# Nanobody variants against a Clostridium DUF4116 domain-containing protein

The starting design was a nanobody (VHH) modelled with all three CDR loops against a mostly helical surface of a DUF4116 domain-containing protein from Clostridium. All structures and binding outcomes here were predictions, untested by experiment.

Target sequence: MEENLNIIQKDPYFIKNIDNPTDEMCLCAVRNAWNAVKFIKNPSMEVMEEAVKNRGWALQFIKLPPYEIQKLAIQRDADSIRYLREPSLELQLMAVQRDWSVLKYIENPFLEVEKVAINKNEEAMRYITNLNEEKLRVFVVENIKIVKYIDEYNKKQLLDTIQFKLGEENVDNKYVIDFIECEALKFNRVKFIHKHGSKKAKQILVDYKLGT

Starting design: QVQLQESGGGLVQAGGSLRLSCTTSGFTFLISVVSWFRQAPGEEREFVGAIFRTTPATYYADSVKGRFTISRDNAKNTFYLQMNSLKTEDTAVYYCAAIFFPASGDFDESQVNYWGQGTQVTVSS

Here is the predicted structure of the unmutated complex.
Amino acid sequence: MEENLNIIQKDPYFIKNIDNPTDEMCLCAVRNAWNAVKFIKNPSMEVMEEAVKNRGWALQFIKLPPYEIQKLAIQRDADSIRYLREPSLELQLMAVQRDWSVLKYIENPFLEVEKVAINKNEEAMRYITNLNEEKLRVFVVENIKIVKYIDEYNKKQLLDTIQFKLGEENVDNKYVIDFIECEALKFNRVKFIHKHGSKKAKQILVDYKLGT
Amino acid sequence: QVQLQESGGGLVQAGGSLRLSCTTSGFTFLISVVSWFRQAPGEEREFVGAIFRTTPATYYADSVKGRFTISRDNAKNTFYLQMNSLKTEDTAVYYCAAIFFPASGDFDESQVNYWGQGTQVTVSS
Repeated sequence: MEENLNIIQKDPYFIKNIDNPTDEMCLCAVRNAWNAVKFIKNPSMEVMEEAVKNRGWALQFIKLPPYEIQKLAIQRDADSIRYLREPSLELQLMAVQRDWSVLKYIENPFLEVEKVAINKNEEAMRYITNLNEEKLRVFVVENIKIVKYIDEYNKKQLLDTIQFKLGEENVDNKYVIDFIECEALKFNRVKFIHKHGSKKAKQILVDYKLGT
Repeated sequence: QVQLQESGGGLVQAGGSLRLSCTTSGFTFLISVVSWFRQAPGEEREFVGAIFRTTPATYYADSVKGRFTISRDNAKNTFYLQMNSLKTEDTAVYYCAAIFFPASGDFDESQVNYWGQGTQVTVSS
């Protein structure tokens, strides 16, 4: 007992040489090396928890992980989502809220997950599959900068959606400023705000001009 | 334009049931979440429950869990609040609300993009 624990503490991978290791031995191993869980055949709940809390990537070595283990792994390392075949909506949202770029690891993500990633960074457009006109309209409301990633679109539908967003009384400053600065749109954006913008959008434009 | 119209309010005895409807129109594809709020006389508006437009995820305030159910009919752009086992404390004006981007799963009223006009629910003893 004490001899094996001393060896495992110094060399966590020694656990692979032990037939039917105790939970105490397994815990010692994963506390000192998260990937030692690879050599533990039927890890207890506590062993799995310790492994993923140490490093979420331990999830790749856990067969049929309980939901709470999946959640802990993603809380530790958002890119652990790559080791889940069909992660829940909750897990997908948790992952992309922490790191938008992990969207690339999610097969067939929910629209709400794609919206979060796009809102955080327009580069997420590179990871969108099954793009259609409705998605484009949703995404342009979340982040105007996505227009630089669009080669083909229904210009009328996209512009009426942008007009809707700029017409909102609660439109945020960042959206209006990003719209003003969006050279990919290839039209007079100042005139567009004057013609279609809400009172707030027009005030933001005035403040922008005064500050630049 | 996004518009929300509530219906189905009225007077009901304690222990009874009512079903509220919220019909959405306009740019409805922008709606991520439809939420129900209520405001009793002299009180602040409080969260009741929420449903995502495109997934089956629902959320409820603790005070209504097990008694209220939110559902939707996407073909009709209509959302429902089924209220069962009603109490006098449930008396309020009920509002439906559209949220385009729910921050971190929170559904407080600061996230609401568009409100309905509200419908009165009165629960008599």

Residues are numbered sequentially along each chain, without an antibody scheme. The binder's V2, F27, L30, F100 and Y114 gathered around target F164, while its F29 lay against target E134 and R137. CDR2 met target F110 and E112. In CDR3, the F100 backbone hydrogen-bonded to target K115, and F101 rested on target V116, N119 and E142.

## F to Y at position 27 and Y to R at position 114

This mutant ranked far worse than the start. Binder F27 in CDR1 had covered target D160, T161 and F164, and framework Y114 had touched F164 and hydrogen-bonded to target E168. The mutant could not be placed reliably, and neither edit could be blamed alone.

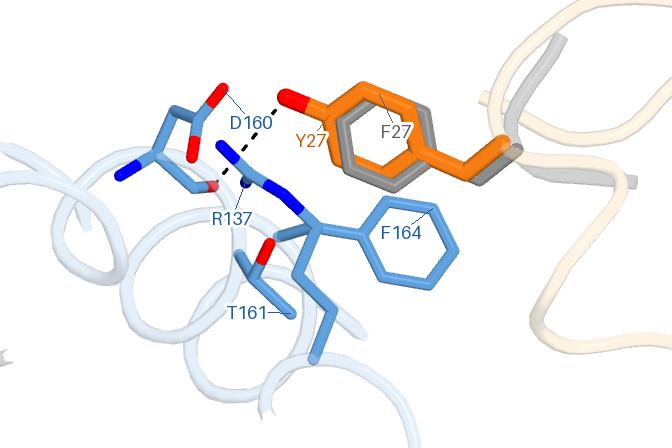
F to Y at position 27, with the old side chain gray, the new one orange, and target R137, D160, T161 and F164 blue. Dashes in these pictures mark polar contacts in a single prediction; the discussion ignores those that don't recur across predictions.

## F to V at position 100

Predicted affinity was far lower than for the start, which remained the current lead. No dependable pose emerged to explain the drop, though a short, branched valine probably could not reach target F164 as the ring had.

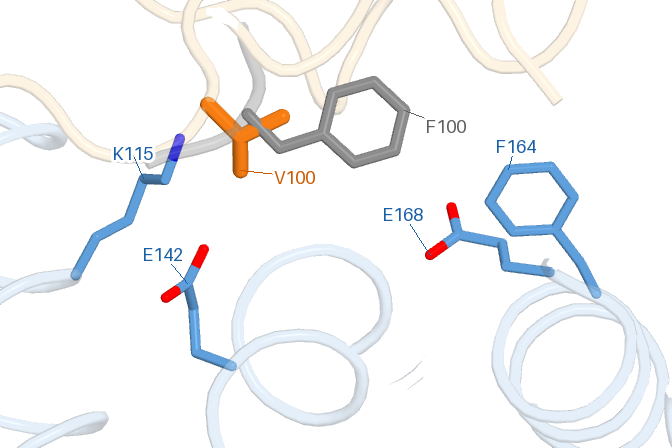
F to V at position 100, with target K115, E142, F164 and E168.

## T to A at position 55

This CDR2 edit was predicted to improve binding greatly, and the mutant became the current lead. Alanine kept threonine's contact with target F110, and binder P56 joined it there, although binder L30 lost target V138. A smaller side chain without a hydroxyl may have let the loop settle more closely against the aromatic ring.

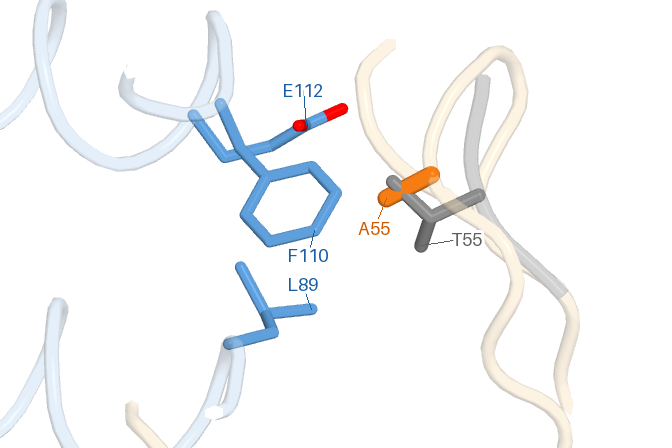
T to A at position 55, with target L89, F110 and E112.

## F to R at position 100

The mutant ranked about level with the current lead and was not kept. Arginine preserved the backbone bond to target K115, traded contact with F164 for V141, and formed a salt bridge with E168. Binder P102 also gained target E112 and V116. Losing the aromatic contact and placing a positive charge near target K165 may have cancelled these gains.

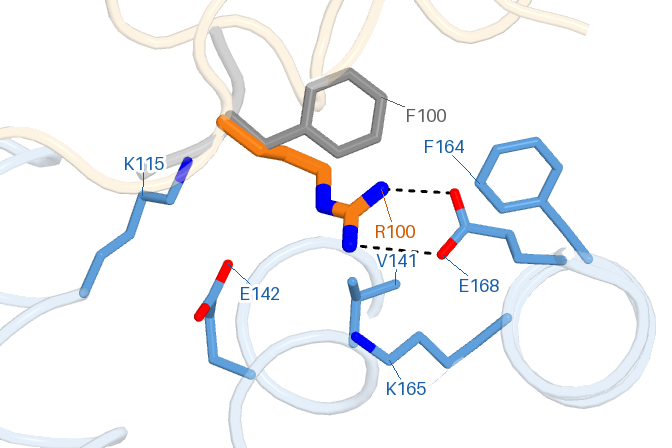
F to R at position 100, with target K115, V141, F164, K165 and E168.

## L to Y at position 30

This CDR1 edit was computed to be unfavorable and was dropped. Leucine had bridged target V141 and F164. Tyrosine kept V141, reached K115 and V138, and hydrogen-bonded to E142 and, through its backbone, to K115. However, it left F164, and binder Y114 lost its bond to target E168. The added polar contacts apparently did not repay the disturbance around F164.

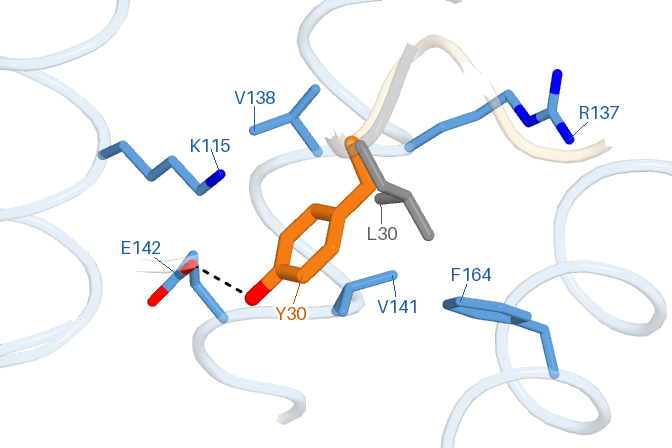
L to Y at position 30, with target K115, V138, V141, E142 and F164.

## P to A at position 102

Predicted affinity was higher, and this mutant became the current lead. The CDR3 proline had made no lasting target contact, and alanine only grazed target L93, so direct contact explained little. Binder S32 gained a hydrogen bond to target E112, suggesting that removing proline's backbone constraint let the loops adjust.

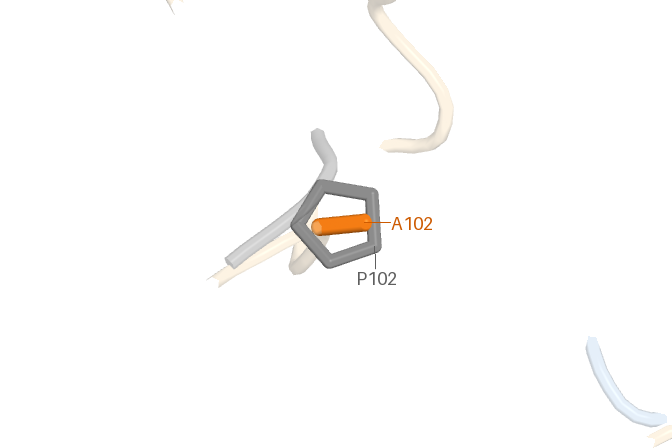
P to A at position 102, with no target residue near enough to be drawn.

## F to W at position 52 and Y to N at position 114

Together these edits left predicted affinity essentially unchanged, and neither was carried forward. In CDR2, tryptophan retained phenylalanine's contacts with target L89 and E112 and added L93. Asparagine gave up tyrosine's hold on target F164 and E168. A gain may have offset a loss, or both edits may have mattered little.

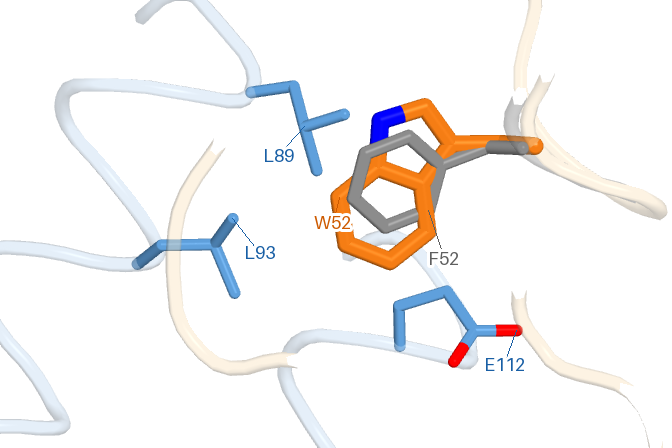
F to W at position 52, with target L89, L93 and E112.

## F to I at position 52

Isoleucine was predicted to impair binding severely, so F52 stayed. Where the ring had lain against target L89 and E112, isoleucine only brushed them. New contacts from binder F29 to target V138 and binder T54 to target L111 did not compensate. The site seemed to need a broad aromatic face, beyond hydrophobicity alone.

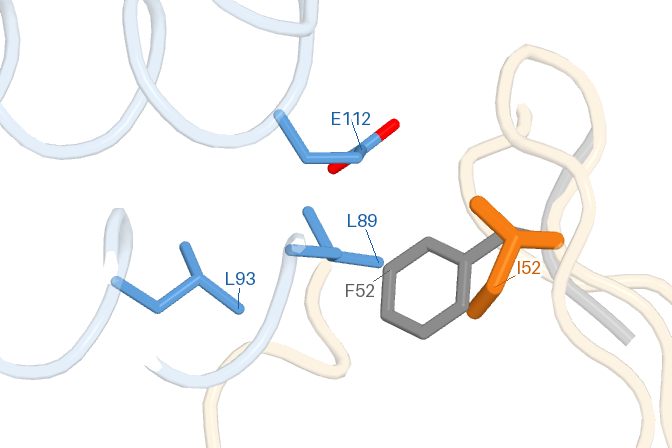
F to I at position 52, with target L89, L93 and E112.

## F to Q at positions 29 and 100

The double mutant ranked worse and was set aside. Binder Q29 kept target E134 but lost R137, and binder Q100 kept its backbone bond to K115 but lost F164. Among other changes, binder Y114 also came away from F164. Replacing rings with polar amides probably thinned the nonpolar interface, though each edit's share was unresolved.

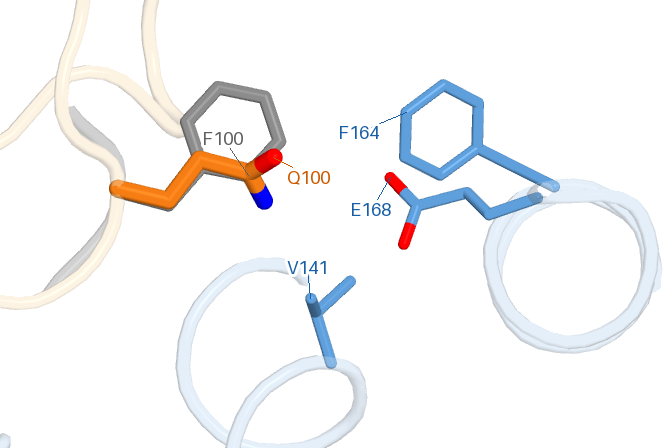
F to Q at position 100, with target V141, F164 and E168.

## F to E at position 29

Predicted affinity was lower, and the current lead stood. Phenylalanine had rested against target E134 and R137, whereas glutamate made only glancing contact with R137 and V138 and formed no salt bridge. Charged side chains have nonpolar stems, and these may have suited a ring better than another charge.

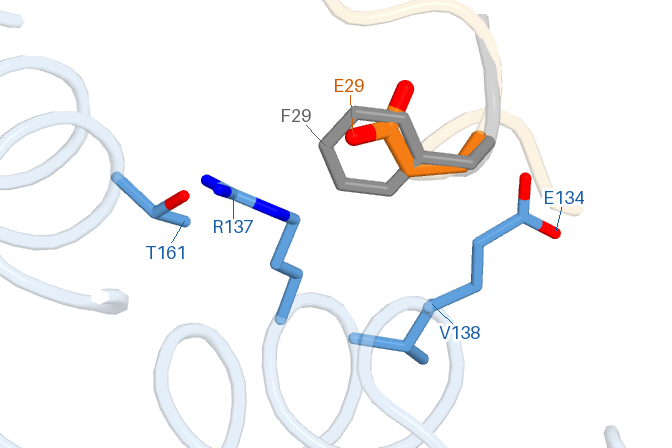
F to E at position 29, with target E134, R137, V138 and T161.

## T to S at position 54 and A to I at position 103

This pair was computed to be roughly neutral and was not retained. Serine, like threonine, only skimmed target F110, L111 and E112. Isoleucine exchanged alanine's faint contacts with target L93, Q97 and V116 for a firmer one with Q97. Both positions appeared tolerant of these changes, at least in combination.

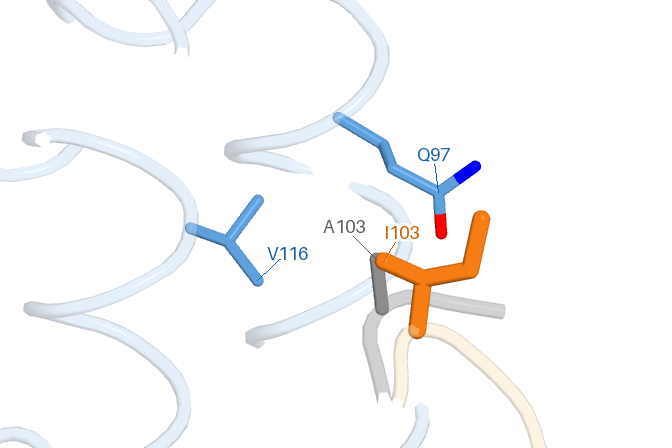
A to I at position 103, with target Q97 and V116.

## F to I at position 101 and G to T at position 105

The mutant ranked better, and both CDR3 edits passed into the current lead. Isoleucine held the ring's contacts with target V116, N119 and E142 and added K115. Threonine lightly touched target E90 and L93, where glycine had made no consistent contact. Binder L30 gained a backbone hydrogen bond to K115, while binder S32 lost its bond to E112. A closer fit around K115 was a plausible cause, but neither edit was tested alone.

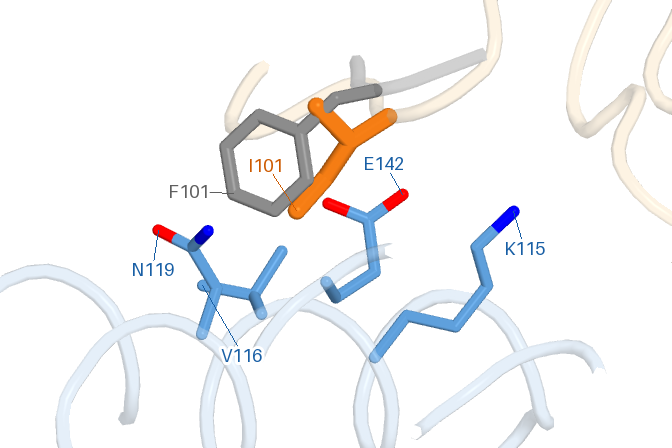
F to I at position 101, with target K115, V116, N119 and E142.

## F to P at position 27 and L to W at position 30

These CDR1 edits were predicted to impair binding and were discarded. Proline kept target F164 but lost D160 and T161. Tryptophan preserved leucine's contacts and extended to target K165 and E168, yet binder V2 and F100 both lost F164. The bulky indole may have crowded its neighbors, or proline may have reshaped the loop.

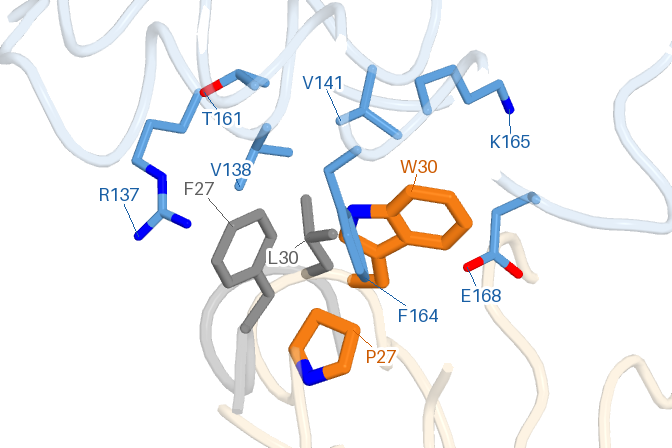
L to W at position 30 and F to P at position 27, with target V141, T161, F164, K165 and E168.

## F to E at position 100

Glutamate was computed to be strongly unfavorable, so F100 remained. The backbone bond to target K115 survived, but the side chain left F164 and put a negative charge near target E142. Binder V2 also lost F164, and binder Y114 lost its bond to E168. Repulsion and lost nonpolar contact probably outweighed the new backbone bonds from CDR2 to target E112.

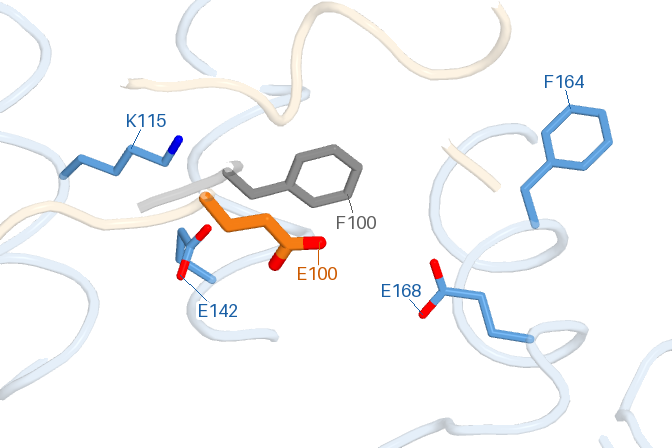
F to E at position 100, with target K115, E142, F164 and E168.

## F to W at position 29

This mutant ranked worse than the current lead and was not adopted. Tryptophan stayed against target R137 but lost E134, suggesting that the larger ring fitted this surface less well than phenylalanine.

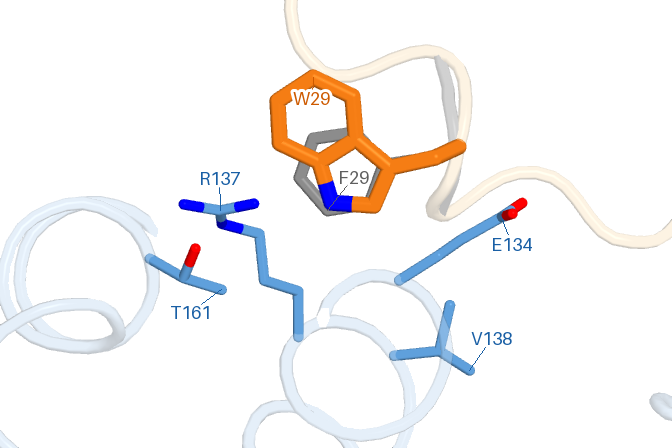
F to W at position 29, with target E134, R137, V138 and T161.

## The edits carried forward

The best design combined T to A at position 55, P to A at position 102, F to I at position 101 and G to T at position 105. It ranked far better than the start, and its interface was predicted with confidence.

Final design: QVQLQESGGGLVQAGGSLRLSCTTSGFTFLISVVSWFRQAPGEEREFVGAIFRTAPATYYADSVKGRFTISRDNAKNTFYLQMNSLKTEDTAVYYCAAIFIAASTDFDESQVNYWGQGTQVTVSS

The cluster around target F164 was intact. The model also showed binder S32 hydrogen-bonded to target K115, binder T54 hydrogen-bonded to target E112, and binder R53 in a salt bridge with target E134.

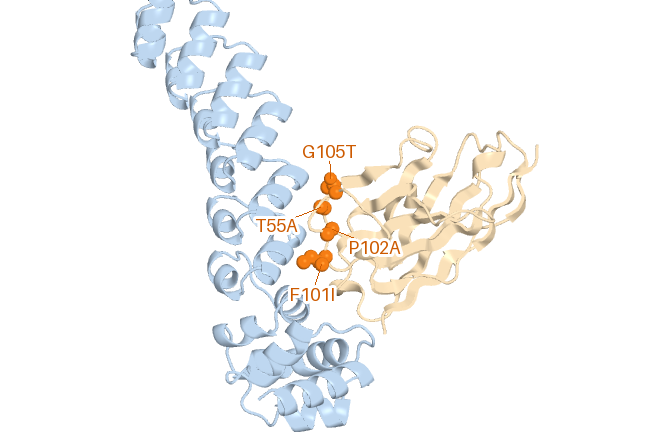
The final complex, with the target pale blue, the binder pale orange and the side chains that differ from the start as orange spheres.

## What this target wants from a binder

The predictions favored a largely nonpolar enclosure of target F164, built from binder V2, F27, L30, F100 and Y114. Position 100 did best with a large side chain reaching target F164 or V141: arginine matched phenylalanine, while valine and glutamate fell far short. Backbone hydrogen bonds from binder positions 30 and 100 held target K115.

Elsewhere on the binder, the predictions favored phenylalanine at 29, an aromatic ring at 52, and a small alanine at 55 against target F110. In CDR3 they preferred alanine to proline at 102, and I101 with T105 as a pair.

They argued against acidic residues at 29 or 100, tryptophan at 29, isoleucine at 52 and tyrosine at 30. Replacing F27 or placing tryptophan at 30 also looked risky, though only paired edits supported that. New polar contacts brought no net predicted gain when they came at the expense of contact with target F164.